Minibinder design against a Pontibacter response regulator

The target was a response regulator transcription factor from Pontibacter.

Target sequence: MTKVLLVDDFAVVREGLKRLLSGETGIEVVAETGVGGDVLRMVEKHKIDLIILDINLPGKSGVDVLQEVKKYFPKVVVLVLSMHADKNYAVRTLKLGASAYLRKDAAPEEILRAIRRVLAGGKYITPELAEFLADFLTEGDLREGKHNLLSNREFEVMRKLAAGLTLSHLAREMSISVSTATTYKNRIYRKMGFASSTDLIRYCLAHNLVD

Starting binder: MSEEEFEKAKKRYKKLVKQLKKGGGVLSKKPMDILIELFFAIQEYMYEQEEKKKKKKKKKKGGNNR

All structures and binding effects here are predictions from evaluating modelled interfaces, not measurements.

1. The mutant V26Y was predicted to bind more tightly than the starting binder. Val26, on the binder's strand, had rested against the target's Arg117. Tyrosine kept that contact and also reached the target's Gly122, touching it and hydrogen bonding to its backbone. A longer side chain with a polar tip probably suited this spot because glycine leaves its backbone accessible. This mutant became the working design.

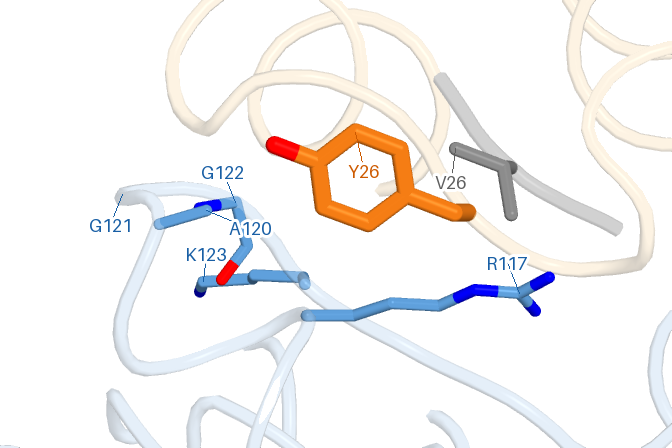
V26Y beside Arg117 and Gly122, with the old side chain in gray, the new one in orange and the target's residues in blue. Dashes in these pictures mark polar contacts in a single prediction; the text follows the consensus of the predictions, so the two can differ.

2. With D33N/F40M, both in the binder's second helix, predicted binding was weaker. Asp33 had formed a salt bridge with the target's Lys123, which neutral asparagine reduced to a hydrogen bond. Phe40 had lain against the target's Val91, Arg92, Lys95 and Asn148, and methionine kept all but Arg92. Losing either the charge or the broad ring could have been responsible, and both edits were dropped.

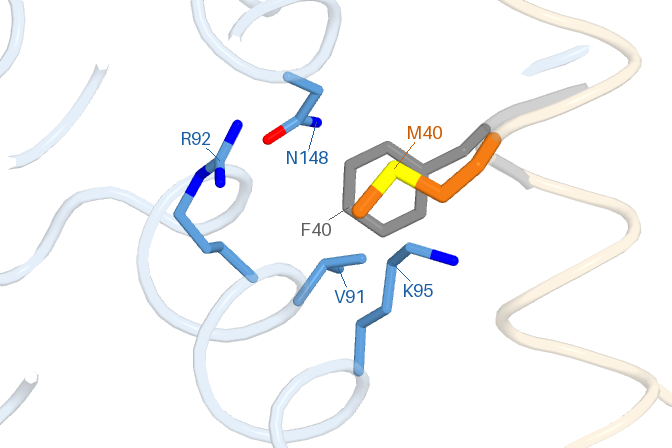
F40M among the target's Val91, Arg92, Lys95 and Asn148.

3. G25Y, in the loop before the binder's strand, was predicted to bind more weakly than the working design. Gly25 had made a backbone-to-backbone hydrogen bond with the target's Ile125. Tyrosine touched the target's Pro127 and Ala130, but that bond disappeared, as did a salt bridge from the binder's Lys21 to the target's Glu131. The ring may have held the backbones apart, and glycine stayed.

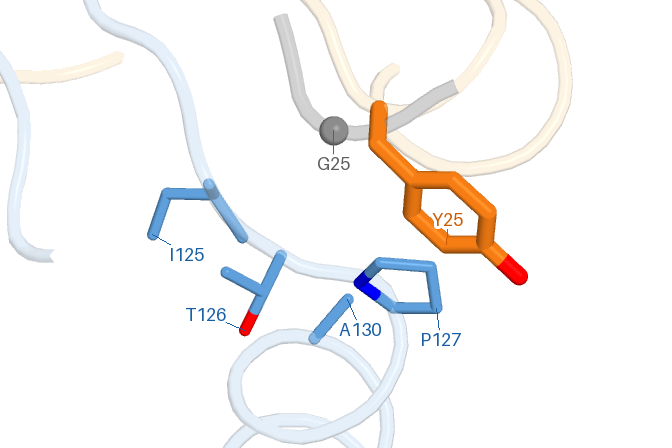
G25Y near the target's Ile125, Pro127 and Ala130.

4. Y47R gave a mutant expected to bind more weakly. Tyr47, farther along the second helix, had covered the target's Lys146 and Leu149, whereas arginine touched only Leu149. A ring can lie along the hydrocarbon stem of a lysine, while a positive charge is probably a poorer neighbour for it. Elsewhere, the binder's Gln43 gained a hydrogen bond to the target's Asn88, but the Lys21 salt bridge was lost. Tyrosine was retained.

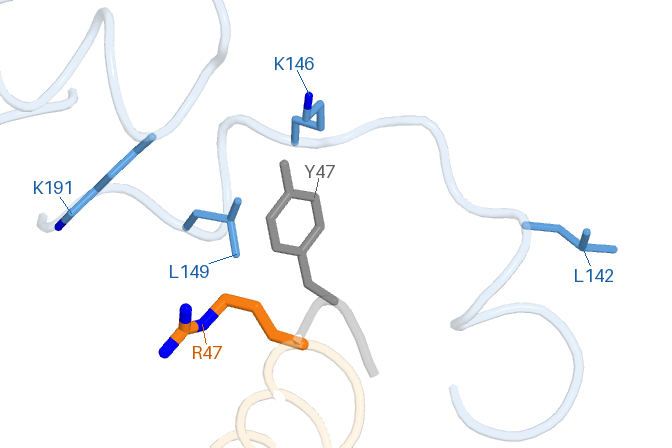
Y47R next to the target's Lys146 and Leu149.

5. For F39I, the prediction was far weaker binding. Phe39, in the second helix, had sat in a hydrophobic patch formed by the target's Val91, Phe132, Leu133 and Phe136. The mutant could not be placed reliably on the target, so its contacts were unknown. Isoleucine is also hydrophobic, but it is shorter and branches near the backbone, and it plausibly could not fill the ring's space. The edit was discarded.

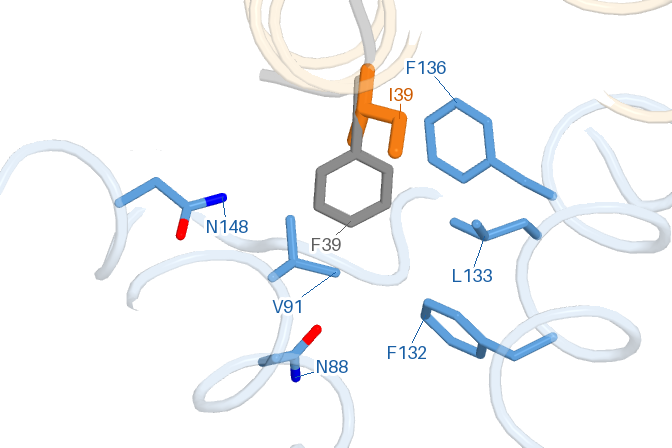
F39I with the target's Val91, Phe132, Leu133 and Phe136.

6. The mutant Q43F/E44Q, again in the second helix, was predicted to bind more tightly. Gln43 had touched the target's Phe136 and Asn148, hydrogen bonding to the latter. Phenylalanine gave up the bond but kept both neighbours and extended to the target's Leu142, Gly145, Lys146 and Leu149. At position 44, glutamate had only grazed Leu149, while glutamine settled against it. Filling a largely nonpolar hollow with a ring was a plausible explanation, although neither edit was tested alone. Both joined V26Y in the working design.

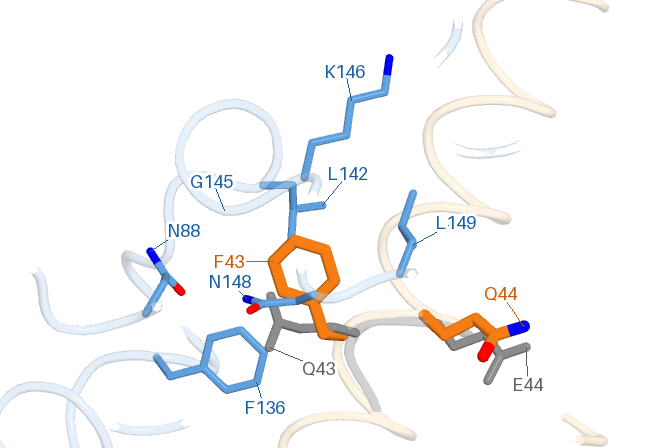
Q43F/E44Q with the target's Phe136, Leu142, Lys146, Asn148 and Leu149.

7. Y13I, in the binder's first helix, was predicted to bind far more weakly than this new working design. Tyr13 had lain across the target's Leu133, Phe136 and Leu137 and hydrogen bonded to the backbone of Leu133. Isoleucine, with neither the reach nor the hydroxyl, kept only Leu137. The binder's Lys10 and Lys14 also lost Leu137, and its Val17 lost Leu133. New contacts elsewhere did not compensate, suggesting that tyrosine helped seat the whole helix. It stayed.

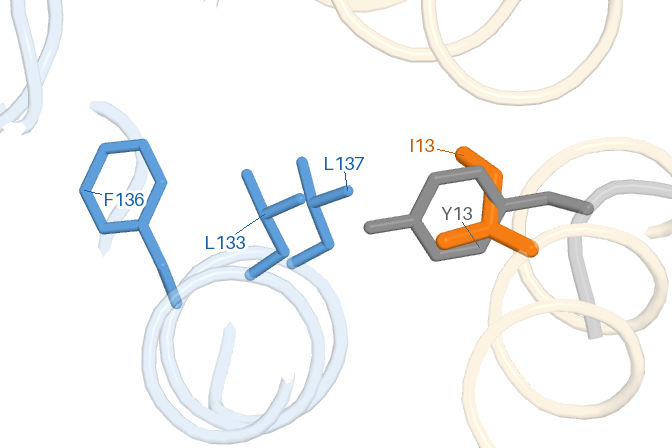
Y13I against the target's Leu133, Phe136 and Leu137.

8. G25Y, now made in the updated working design, yielded far weaker predicted binding. The binder took up a different pose, in which Tyr25 touched the target's Pro127 and hydrogen bonded to its Glu131. Glycine's backbone bond to the target's Ile125 was again missing, consistent with a loop that had no room for a ring in its original position. The edit was not kept.

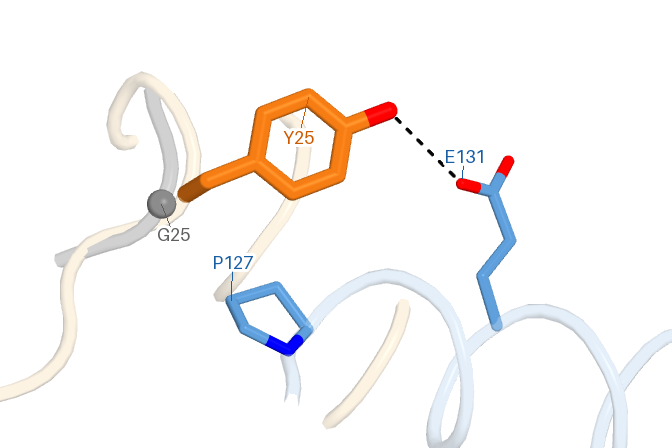
G25Y near the target's Pro127 and Glu131, with the old binder laid onto the new pose.

9. K10R left predicted binding about the same. Lysine and arginine at this first-helix position both leaned on the target's Leu137. Each has a hydrocarbon stem, which was probably all the leucine required, and the working design kept lysine.

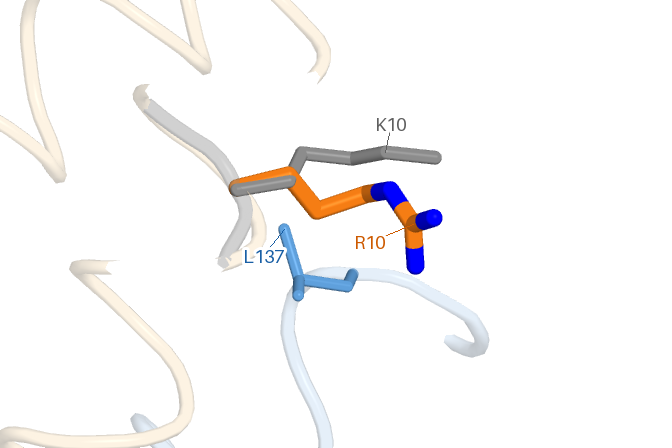
K10R beside the target's Leu137.

10. The mutant M46R was expected to bind about as tightly as the working design. Met46, in the second helix, had touched the target's Phe136 and Leu142. Arginine preserved both contacts and added a hydrogen bond to the backbone of Phe136. The cost of bringing a charge beside nonpolar residues may have offset that bond. Methionine remained.

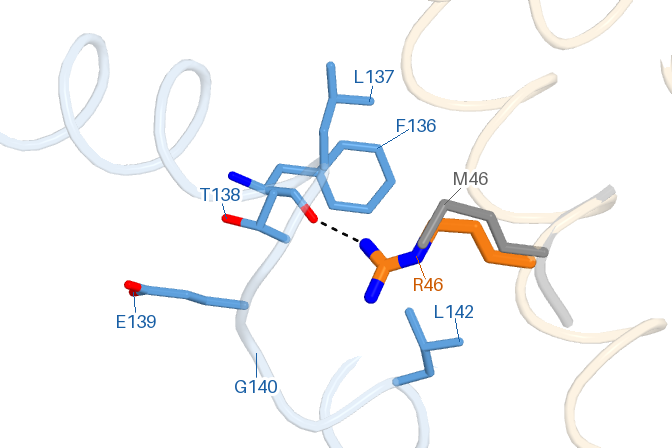
M46R with the target's Phe136 and Leu142.

11. With G25F, the binder was predicted to bind far more weakly. It adopted a different pose, with Phe25 against the target's Pro127 and no backbone bond from this position to the target's Ile125. Since phenylalanine lacks tyrosine's hydroxyl, bulk or the loss of glycine's flexibility seemed the likelier problem. Glycine was kept.

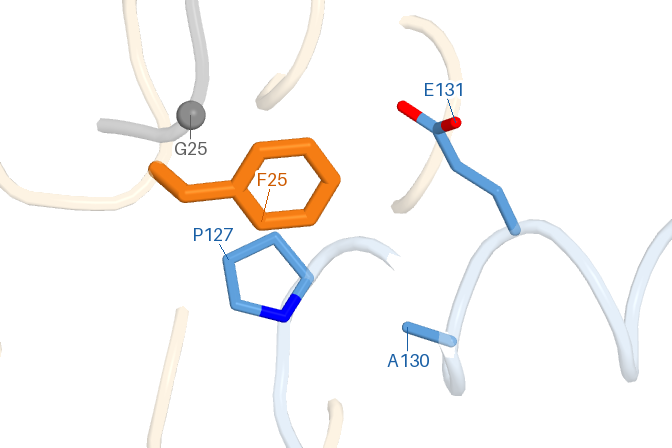
G25F near the target's Pro127, with the old binder laid onto the new pose.

12. V17I/G25Y produced much weaker predicted binding. Val17, in the first helix, had touched the target's Leu133 and Ala134; in a shifted pose, isoleucine met Ala130, Glu131 and Ala134. Tyr25 again traded the Ile125 bond for the target's Pro127 and Glu131, and the binder's Tyr13 moved its hydrogen bond from the target's Leu133 to Ala130. G25Y alone had already caused a large predicted loss, so V17I could not be judged. Neither edit was carried forward.

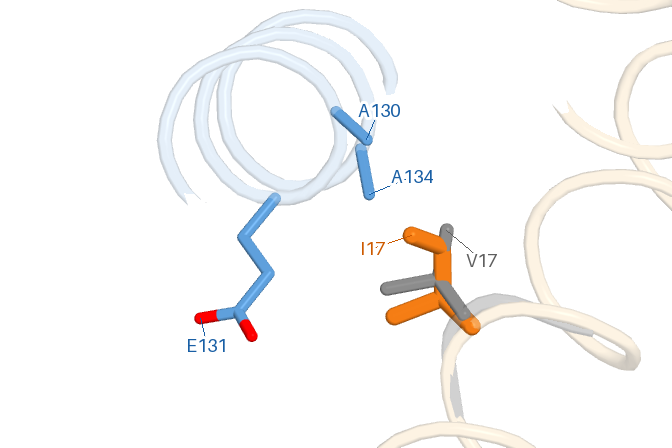
V17I with the target's Ala130, Glu131 and Ala134, with the old binder laid onto the new pose.

13. F39Y made little difference to predicted binding. Tyrosine kept phenylalanine's contacts with the target's Val91, Phe132, Leu133 and Phe136, and added hydrogen bonds to the target's Asn88 and Asn148. Those bonds perhaps only repaid the cost of taking the hydroxyl out of water. Set beside F39I, this suggested that the aromatic ring was what mattered. Phe39 stayed.

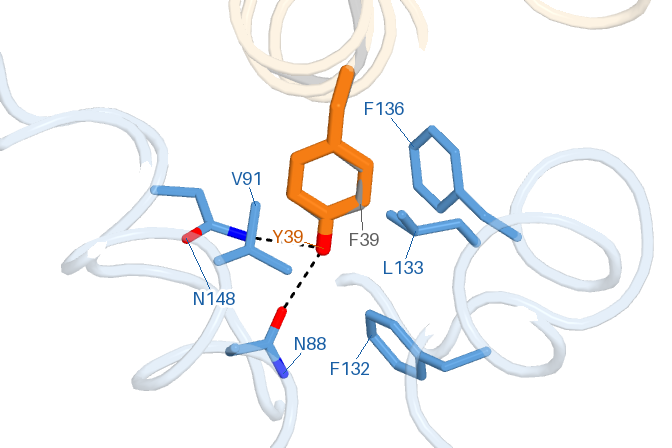
F39Y among the target's Asn88, Val91, Phe132, Leu133, Phe136 and Asn148.

14. The mutant G25H/F40Y was predicted to bind far more weakly. In a different pose, His25 touched the target's Pro127 and hydrogen bonded to its Glu131, without the bond to Ile125. Position 40 left the target's Val91, Arg92, Lys95 and Asn148 for Leu94, Lys123 and Ile125. The result resembled the other Gly25 replacements, but the share due to F40Y was unknown. Both edits were set aside.

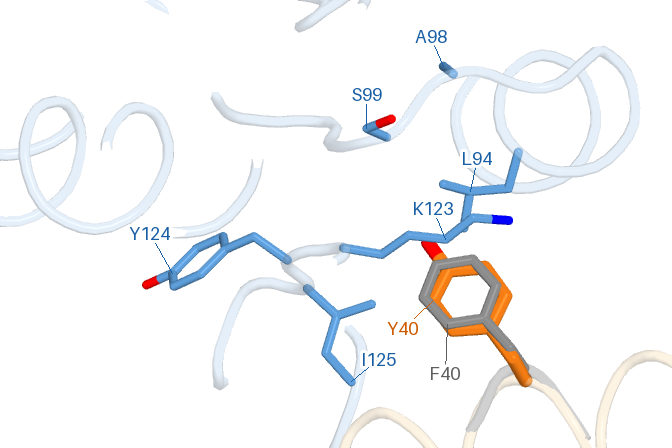
F40Y near the target's Leu94, Lys123 and Ile125, with the old binder laid onto the new pose.

15. L27I, on the binder's strand, left predicted binding essentially unchanged. Leucine and isoleucine made the same backbone-to-backbone hydrogen bond with the target's Lys123, an interaction that does not directly involve the side chain. Leucine remained.

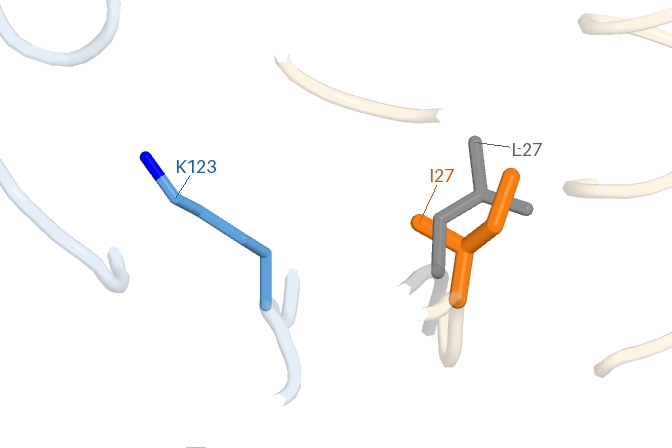
L27I beside the target's Lys123.

The best design overall was mutant 6, carrying V26Y/Q43F/E44Q. It had a confidently modelled interface and was predicted to bind far more tightly than the starting binder.

Final binder: MSEEEFEKAKKRYKKLVKQLKKGGGYLSKKPMDILIELFFAIFQYMYEQEEKKKKKKKKKKGGNNR

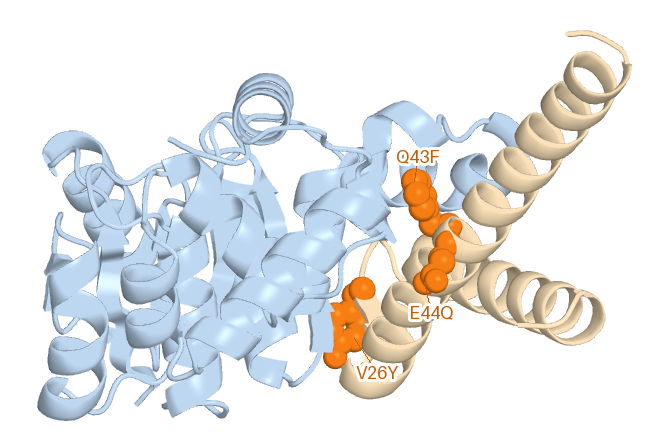
The final complex, with the target in pale blue, the binder in pale orange and the side chains changed from the start as orange spheres.

For this target, the predictions favored aromatic rings on the hydrophobic surface around its Leu133 and Phe136: tyrosine at binder position 13, and phenylalanine or tyrosine at 39. Isoleucine was a poor substitute at both. They also favored Phe43 together with Gln44, and tyrosine over arginine at 47, toward the target's Lys146 and Leu149. Asp33 and Phe40 did better than the replacements tried, though neither was tested alone.

Along the target's strand, the predictions favored backbone pairing through binder positions 25 and 27, with tyrosine at 26 reaching the target's Gly122. Position 25 was best left as glycine, since every mutant with a ring there lost the bond to the target's Ile125 and was predicted to bind more weakly. Positions 10, 27 and 46 tolerated the edits tried, and extra hydrogen bonds from 39 or 46 brought no clear predicted gain.